# Fitting an antibody to an mRNA interferase

A surface that mixes exposed aromatic and aliphatic side chains with charged groups poses a chemical problem: a binder must cover the greasy parts without leaving polar atoms stripped of water and unpaired. Here that surface belongs to an mRNA interferase from the Parcubacteria group, and the binder is an antibody Fv. Every structure and outcome described is computed, not measured.

Target sequence: MPHIESYPKKGDIAWCTLNPIKGHEQSGLRPCVVISGSIFNQKTGTAVVCPITSKDKKDFYFRIVVETLTVKGFIMADQIRTVDWKERVIRIDGSVSVSALQKVYGTLSVLFDTV

Starting antibody: VH: QVQLQESGPGLVAPSQSLSITCTVSGFSLTFYGVNWVRQPPGKGLEWLGMISYDGKTYYNSALKSRLSISKDNSKSQVFLKMNSLHTDDTARYYCAREFPLIMEYWGQGTTVTVSS VL: DIVLTQSPASLSASVGETVTITCRASGNIGLLLAWYQQKQGKSPQLLVYYAKMLADGVPSRFSGSGSGTQYSLKINSLQPDDFGSYYCQHLGPPKTFGGGTKLEIK

The predicted pose of the binder on its target:
Amino acid sequence: MPHIESYPKKGDIAWCTLNPIKGHEQSGLRPCVVISGSIFNQKTGTAVVCPITSKDKKDFYFRIVVETLTVKGFIMADQIRTVDWKERVIRIDGSVSVSALQKVYGTLSVLFDTV
Amino acid sequence: QVQLQESGPGLVAPSQSLSITCTVSGFSLTFYGVNWVRQPPGKGLEWLGMISYDGKTYYNSALKSRLSISKDNSKSQVFLKMNSLHTDDTARYYCAREFPLIMEYWGQGTTVTVSS
Amino acid sequence: DIVLTQSPASLSASVGETVTITCRASGNIGLLLAWYQQKQGKSPQLLVYYAKMLADGVPSRFSGSGSGTQYSLKINSLQPDDFGSYYCQHLGPPKTFGGGTKLEIK
């Protein structure tokens, strides 16, 4: 598969191959939002991402909608992952709005119960 | 752009029922829920309830027995119904988009007066 | 349901002053709190969500803080446009509002 040649930037919609090691994850190509900083991504060869899904998730209140020309769904901020972007990111397909990205960070702060 | 517009009866007699329609545009009710909030004249805000994107409803516990919220996704409309009206139900009624748990976009509100 | 006790109920201040409005929750709400501004005759406008995140277009002179049961909204360098009513809200569900704070020009 072709892979991106440059590091993903914060807020990018990255198509990632996500393979479960065990249990709850699905194999396959999924759109994700890059939430880690661009400098971190460049220096480490990794990125922290949140998957985007169109599936209903019962009683989950933190659904952050993304609607672009090519991607529609919910950012699942409670399912963050670190990926090797050279191995896992196939392409970049635009970016989410600053507002959507801020909502992801806000949701993470609630999940971690930080000040 | 994201817009919400409330439409209600204006004047209603006590003991009757209230129906208010929230018409939305610029977003889909299949991705976003809608809240109902009221404000009596000169008083604070009171949350009435919401309908989530998947159709589940949640209500203010004190008003639950009198409220019903429903929607028609294809018409982009959300409906508030309140039974057994009292004069203290006189208020401005707002709808607001739910996302996620916050109310970022509000309608102008519609005033409902409950009077004999 | 969570009860929010908002204080003060009213506040007079001059342009350029810094003010703080507080909101106490009846139980731990885990940063699930928002602040709204309402100018007379207008719909409420979101200022702060998840206790400390500024909504789009809100000037940085507004800030939210707090955790657990104690939360605050701070307005630095008051501008004429900042006078009006302020409400805290537990994000629920069920959602609840504080009683409001009327901020008036001195």
């Amino acid at each position: 598969m072709p892979h991106i040649e440059s590091y993903p930037k914060k807020g990018d919609i990255a198509w990632c191959t996500l393979n479960p090691i065990k249990g709850h994850e699905q194999s396959g190509l999924r759109p994700c939002v890059v939430i880690s900083g661009s400098i971190f991504n460049q220096k480490t060869g990794t990125a922290v991402v949140c998957p985007i899904t169109s599936k209903d998730k019962k009683d989950f209140y933190f659904r952050i909608v993304v609607e672009t020309l090519t991607v529609k769904g919910f950012i699942m901020a409670d399912q963050i992952r670190t990926v090797d972007w050279k191995e896992r990111v196939i392409r970049i397909d635009g970016s989410v709005s600053v507002s959507a990205l801020q909502k992801v960070y806000g949701t993470l702060s609630v999940l971690f119960d930080t000040v | 752009q994201v817009q919400l517009q409330e439409s209600g009866p204006g004047l209603v007699a006590p003991s009757q029922s209230l129906s208010i329609t929230c018409t939305v545009s610029g977003f889909s009710l299949t991705f976003y829920g809608v809240n109902w909030v009221r404000q009596p004249p000169g008083k604070g805000l009171e949350w009435l309830g919401m309908i989530s994107y998947d159709g589940k409803t949640y209500y203010n516990s004190a008003l639950k027995s009198r409220l019903s919220i429903s929607k028609d996704n294809s018409k982009s409309q959300v409906f508030l119904k309140m039974n057994s009206l009292h004069t203290d139900d006189t208020a401005r009624y707002y709808c607001a988009r739910e996302f996620p748990l916050i109310m970022e976009y509000w309608g102008q509100g519609t005033t409902v007066t409950v009077s004999s | 349901d969570i009860v929010l006790t908002q204080s003060p109920a009213s506040l007079s201040a001059s342009v350029g002053e810094t003010v703080t409005i507080t909101c106490r929750a009846s139980g731990n709400i885990g940063l699930l709190l928002a602040w709204y501004q309402q100018k007379q005759g207008k719909s409420p406008q979101l200022l702060v969500y998840y206790a400390k995140m500024l909504a789009d277009g809100v000037p940085s002179r507004f800030s939210g803080s707090g955790s657990g049961t104690q939360y605050s909204l701070k307005i630095n360098s008051l501008q004429p446009d900042d006078f009006g009513s302020y409400y805290c809200q537990h994000l629920g569900p069920p959602k609840t509002f504080g009683g409001g704070t009327k901020l008036e020009i001195k």

Numbering runs sequentially along each chain, and antibody residues are marked heavy or light. Each variant is compared with the template, the best design so far.

## 1. Heavy Pro100

Q: Heavy Pro100 rests against target Phe62 and Lys103. What comes of mutating proline 100 to serine?

A: The ranking holds about level, so the template stays. Serine keeps target Phe62 and hydrogen-bonds to the Arg63 backbone, but packing lost around Arg63, Gln102 and Lys103 may cancel the gain.

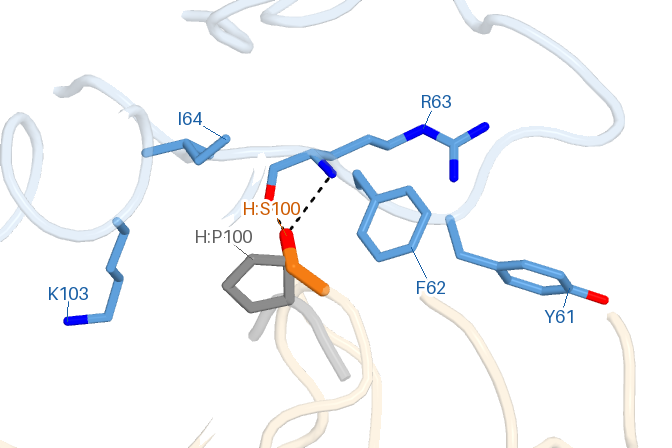
Heavy proline 100 (gray) to serine (orange), with target Tyr61, Phe62, Arg63, Ile64 and Lys103 (blue). Throughout, dashed lines are the polar contacts of just the one model drawn; a bond that most other predictions lack is treated as absent in the text.

## 2. Light Leu31

Q: Light Leu31 touches target Val110 and Asp113. How does leucine 31 to lysine fare?

A: It ranks worse and is dropped. The antibody cannot be placed reliably, so new contacts are unknown; a charged side chain may cover target Val110 poorly.

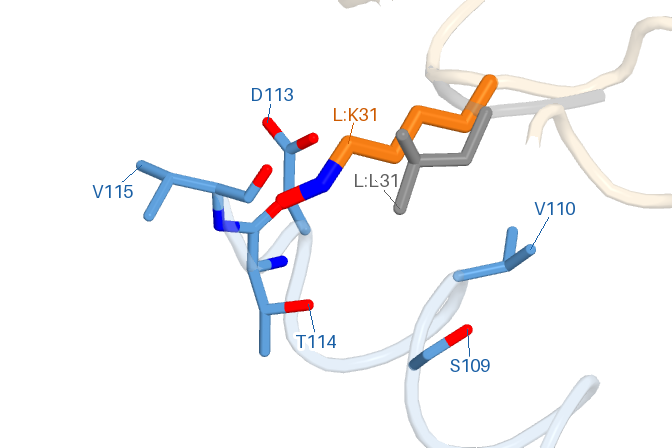
Light leucine 31 to lysine, near target Val110 and Asp113.

## 3. Light Asp56

Q: Light Asp56 hydrogen-bonds to target Ser99. What follows from aspartate 56 to glutamine?

A: The modelled interaction gets weaker, and aspartate stays. The complex's geometry is uncertain, but a longer, neutral side chain may suit this polar spot less well.

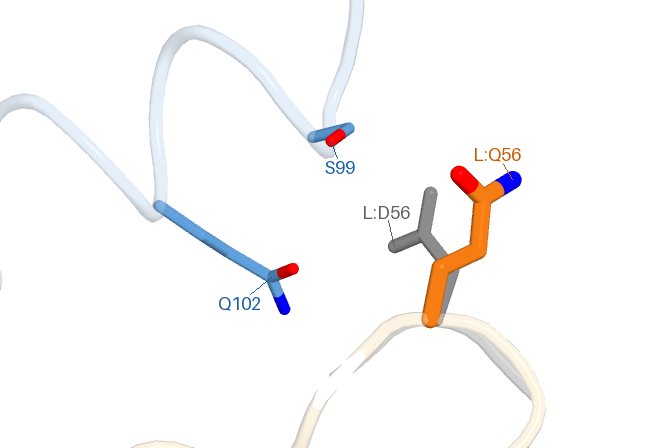
Light aspartate 56 to glutamine, near target Ser99 and Gln102.

## 4. Heavy Ile102

Q: Heavy Ile102 only grazes target Lys103. What does isoleucine 102 to tyrosine do?

A: This variant ranks worse and is set aside. No dependable arrangement emerges; possibly the ring is too bulky for this part of CDR-H3.

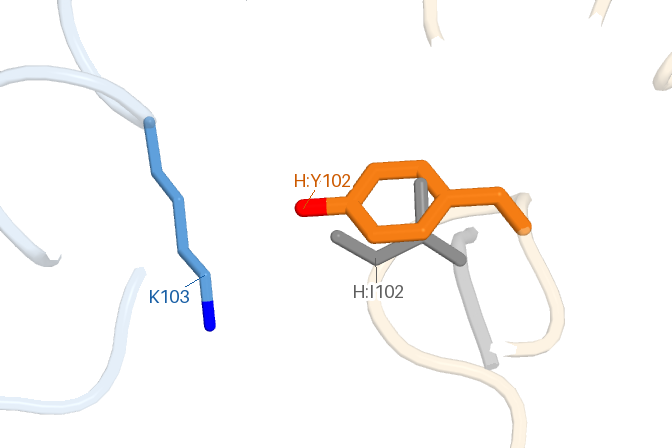
Heavy isoleucine 102 to tyrosine, beside target Lys103.

## 5. Heavy Phe31

Q: Heavy Phe31 lies across target Val65, Glu67, Lys72 and Phe74. What about phenylalanine 31 to aspartate?

A: The modelled interaction weakens, so phenylalanine remains. The new contacts cannot be trusted, but aspartate presumably gives up broad nonpolar packing and brings negative charge near target Glu67.

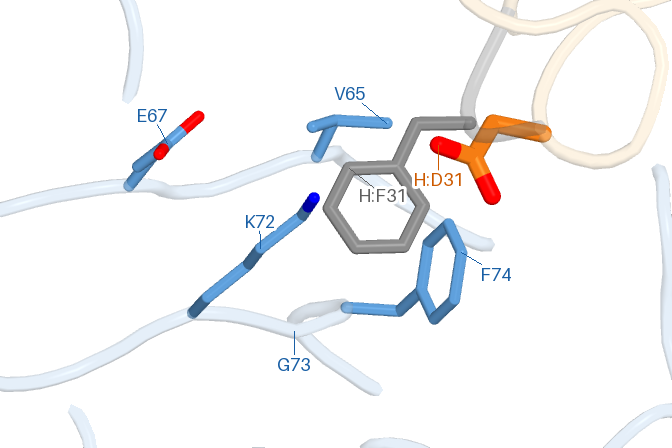
Heavy phenylalanine 31 to aspartate, with target Val65, Glu67, Lys72 and Phe74.

## 6. Heavy Phe99

Q: In CDR-H3, heavy Phe99 contacts target Arg63, Ile64, Val65 and Lys103. How does phenylalanine 99 to glutamate compare?

A: It ranks better and becomes the template. Glutamate forms a salt bridge with target Lys103 and hydrogen-bonds to the Val65 backbone while still touching that residue. Satisfying these polar groups, which a phenyl ring cannot hydrogen-bond to, probably outweighs the costs: heavy Arg97 now sits near the likewise positive target Lys103, and light Asp56 loses its bond to target Ser99.

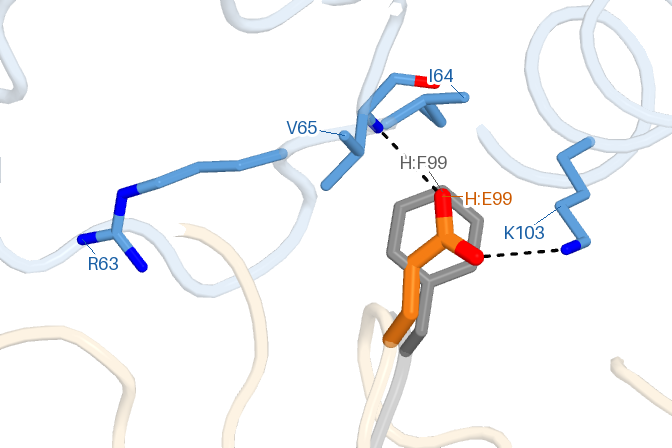
Heavy phenylalanine 99 to glutamate, with target Arg63, Ile64, Val65 and Lys103.

## 7. Heavy Glu99

Q: Heavy Glu99 links target Lys103 and the Val65 backbone. What is the effect of glutamate 99 to aspartate?

A: Little changes in the ranking, and glutamate is kept. The shorter acid loses target Val65 but retains the salt bridge, suggesting that charge pairing matters most in this template.

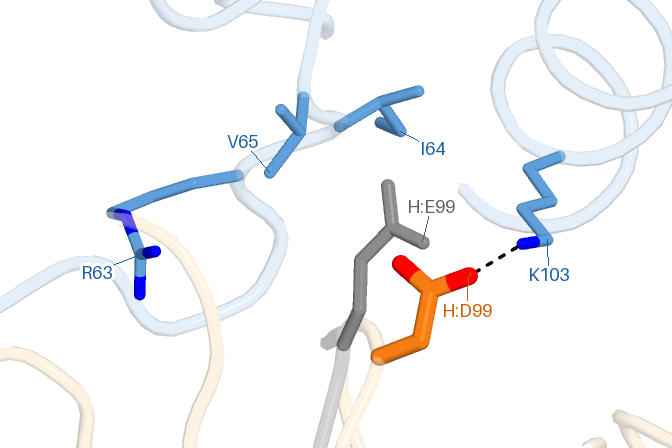
Heavy glutamate 99 to aspartate, near target Val65 and Lys103.

## 8. Light Gly92

Q: Light Gly92, in CDR-L3, has no consistent contact with the target. What happens with glycine 92 to lysine?

A: The modelled interaction gets stronger, and the mutation is carried forward. Lysine finds no steady partner either. Elsewhere, heavy Phe31 meets target Lys72, heavy Tyr53 bonds to the target Asp56 backbone, and heavy Lys56 touches target Asp59. The benefit may be indirect, perhaps from restricting a flexible loop.

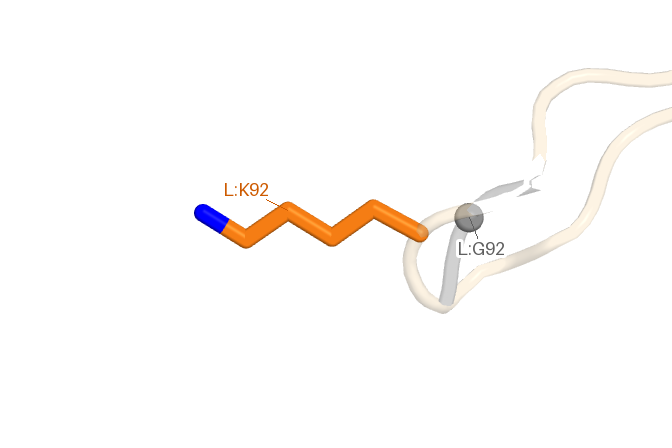
Light glycine 92 to lysine, with no target residue near enough to draw.

## 9. Light Gly30

Q: Light Gly30 brushes target Val110 and Asp113. Where does glycine 30 to alanine rank?

A: About even with the template, which is retained. Alanine merely skims target Val110, so its methyl group seems to add little.

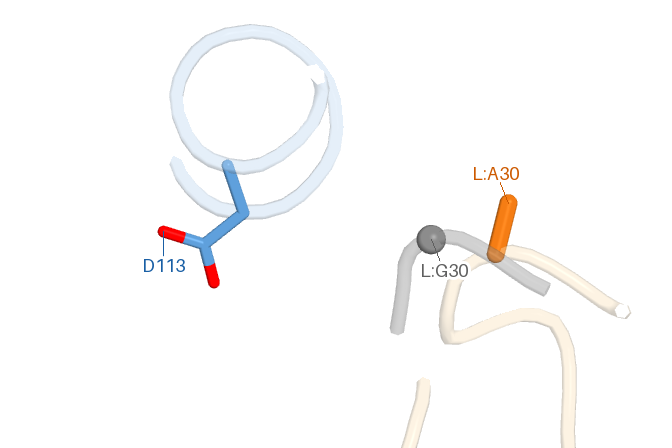
Light glycine 30 to alanine, near target Asp113.

## 10. Light Tyr50

Q: Light Tyr50 covers target Phe62 and the helix residues Gly106, Thr107 and Val110. What results from tyrosine 50 to arginine?

A: The variant ranks far worse and is discarded. No reliable placement is found. A flat ring likely fits the surface left open by target Gly106, where flexible, charged arginine would face largely nonpolar neighbours.

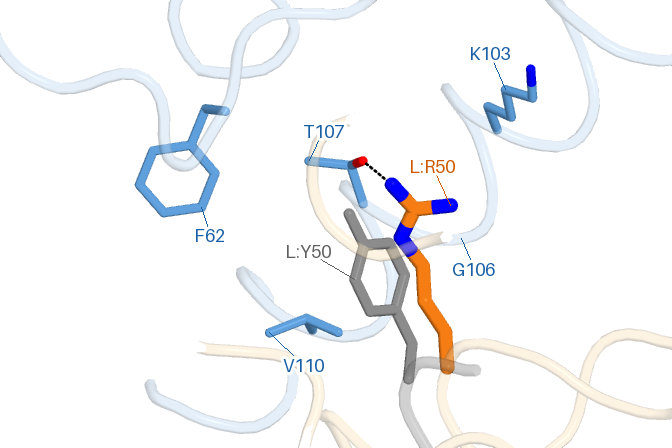
Light tyrosine 50 to arginine, with target Phe62, Gly106, Thr107 and Val110.

## 11. Light Leu32

Q: Light Leu32 sits against target Phe62 and Val110. How does leucine 32 to tyrosine turn out?

A: It ranks worse, so leucine stays. Tyrosine touches the same residues, while heavy Asp54 comes near the like-charged target Asp56 and heavy Lys56 leaves target Asp59. The larger ring may nudge the antibody into a poorer fit.

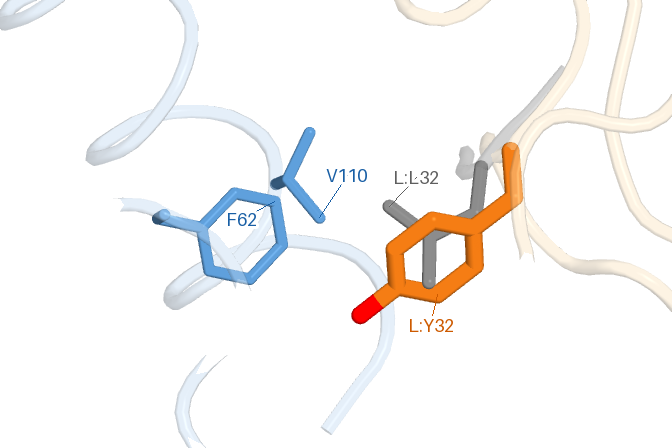
Light leucine 32 to tyrosine, beside target Phe62 and Val110.

## 12. Heavy Pro100

Q: Heavy Pro100 now contacts target Arg63 and Ile64. What does proline 100 to serine do in this template?

A: The modelled interaction gets far stronger, making this the template. Serine nestles against target Phe62 and Arg63, heavy Tyr53 hydrogen-bonds to target Arg63, and heavy Tyr58 reaches target Tyr61. Removing proline's rigid ring may let the loop settle. The same mutation was neutral in variant 1, so its value apparently depends on heavy Glu99, light Lys92 or both.

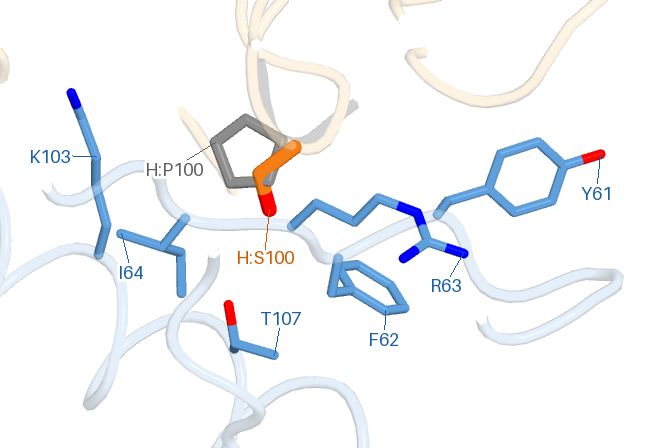
Heavy proline 100 to serine, with target Tyr61, Phe62, Arg63 and Ile64.

## 13. Light Leu32

Q: Light Leu32 still touches target Phe62 and Val110. With heavy Ser100 present, how does leucine 32 to tyrosine fare?

A: Again it ranks worse and is dropped. Tyrosine keeps target Val110 but loses Phe62; heavy Tyr58 parts from target Tyr61, and light Asp56 from target Ser99. Both attempts suggest that this space suits the smaller leucine.

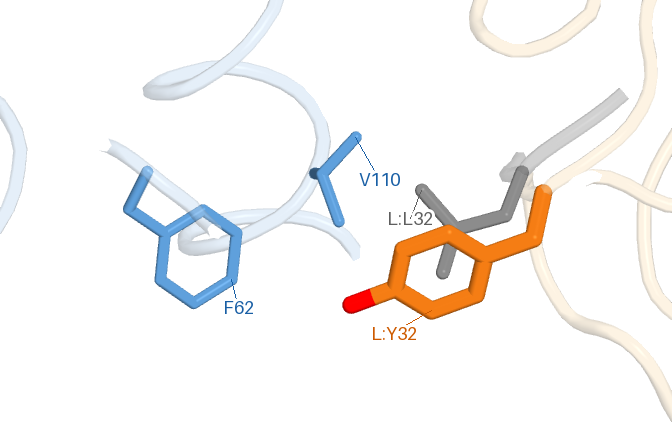
Light leucine 32 to tyrosine, near target Phe62 and Val110.

## 14. Heavy Ser100

Q: Heavy Ser100 lies against target Phe62 and Arg63. What comes of serine 100 to threonine?

A: The ranking is essentially unchanged, and serine remains. Threonine contacts target Phe62 and Ile64, so there appears to be room for another small polar residue.

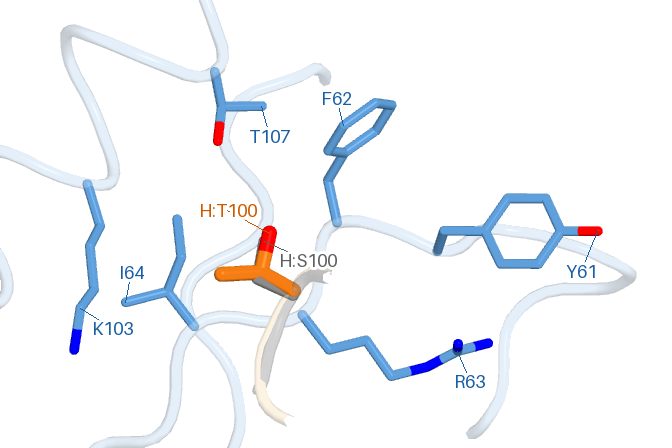
Heavy serine 100 to threonine, with target Phe62, Arg63 and Ile64.

## 15. Heavy Phe31

Q: Heavy Phe31 spans target Val65, Glu67, Lys72, Gly73 and Phe74. What about phenylalanine 31 to tyrosine?

A: The two rank about equally, leaving the template in place. Tyrosine still covers target Val65, Glu67 and Phe74. Given the aspartate result, the ring is probably what counts.

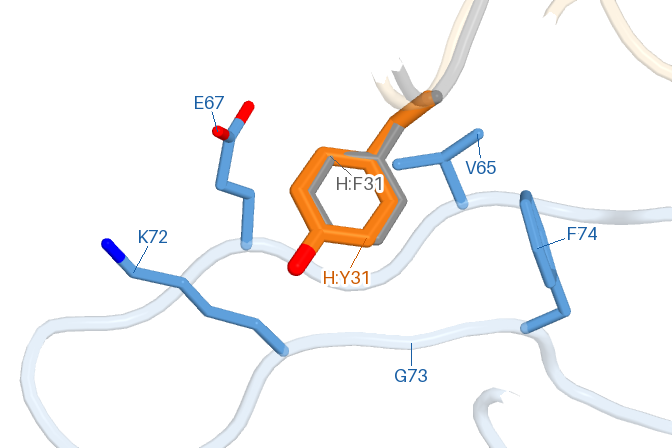
Heavy phenylalanine 31 to tyrosine, with target Val65, Glu67, Lys72, Gly73 and Phe74.

## 16. Heavy Glu99

Q: Heavy Glu99 pairs with target Lys103 and bonds to the Val65 backbone, packing against both residues. How does glutamate 99 to aspartate compare here?

A: This time the modelled interaction gets weaker, so glutamate stays. Aspartate holds the salt bridge but loses target Val65, and heavy Tyr58 loses target Tyr61, although heavy Ser100 gains hydrogen bonds to the target backbone. Glutamate's reach, dispensable in variant 7, seems to matter in this later setting.

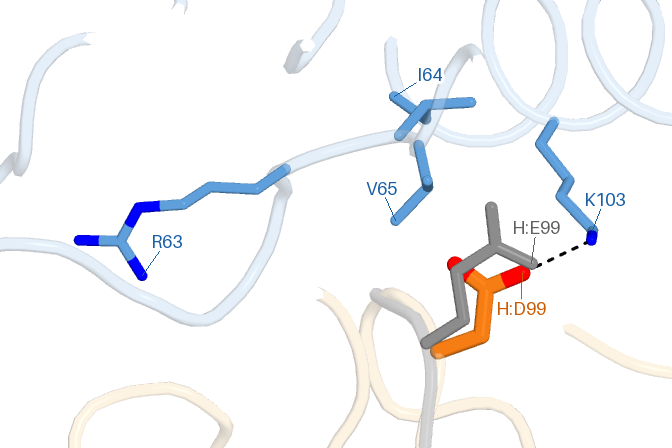
Heavy glutamate 99 to aspartate, with target Arg63, Ile64, Val65 and Lys103.

## 17. Heavy Ser100

Q: Heavy Ser100 contacts target Phe62 and Arg63. What follows from serine 100 to arginine?

A: It ranks far worse and is not kept. Arginine additionally touches target Ile64 and Lys103, placing positive charge beside that lysine. Heavy Glu99 loses target Val65, and heavy Tyr58 loses target Tyr61. Repulsion and crowding probably outweigh the extra packing.

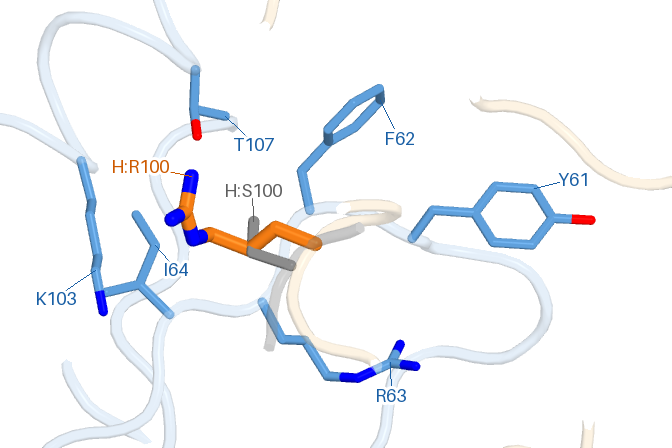
Heavy serine 100 to arginine, with target Phe62, Arg63, Ile64 and Lys103.

## What the predictions favor

The best design is variant 12, which ranks far better than the start and has a confidently predicted interface. It combines heavy phenylalanine 99 to glutamate, light glycine 92 to lysine and heavy proline 100 to serine.

Final antibody: VH: QVQLQESGPGLVAPSQSLSITCTVSGFSLTFYGVNWVRQPPGKGLEWLGMISYDGKTYYNSALKSRLSISKDNSKSQVFLKMNSLHTDDTARYYCAREESLIMEYWGQGTTVTVSS VL: DIVLTQSPASLSASVGETVTITCRASGNIGLLLAWYQQKQGKSPQLLVYYAKMLADGVPSRFSGSGSGTQYSLKINSLQPDDFGSYYCQHLKPPKTFGGGTKLEIK

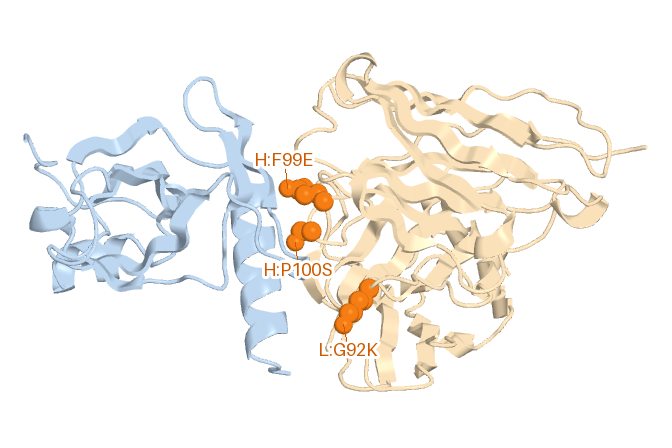
The final complex, with the target pale blue, the antibody pale orange and the mutated side chains as orange spheres.

The predictions favor acidic partners for target Lys103, supplied by heavy Glu99 and Glu104, with the former long enough to reach the target Val65 backbone. Alongside heavy Glu99 and light Lys92, heavy position 100 does best with small, polar serine or threonine. Light Lys92 touches target Tyr61 in the final model, though its benefit first appears without that contact.

Around this polar centre, the models prefer nonpolar cover: an aromatic ring at heavy 31 over target Val65 and Phe74, light Tyr50 and Leu32 over target Phe62 and Val110, and light Leu31 beside them. They also favor retaining light Asp56 near target Ser99.

The changes to avoid, by these predictions, are charged replacements for that cover, arginine crowded against target Lys103, and tyrosine's bulk at light 32 or heavy 102.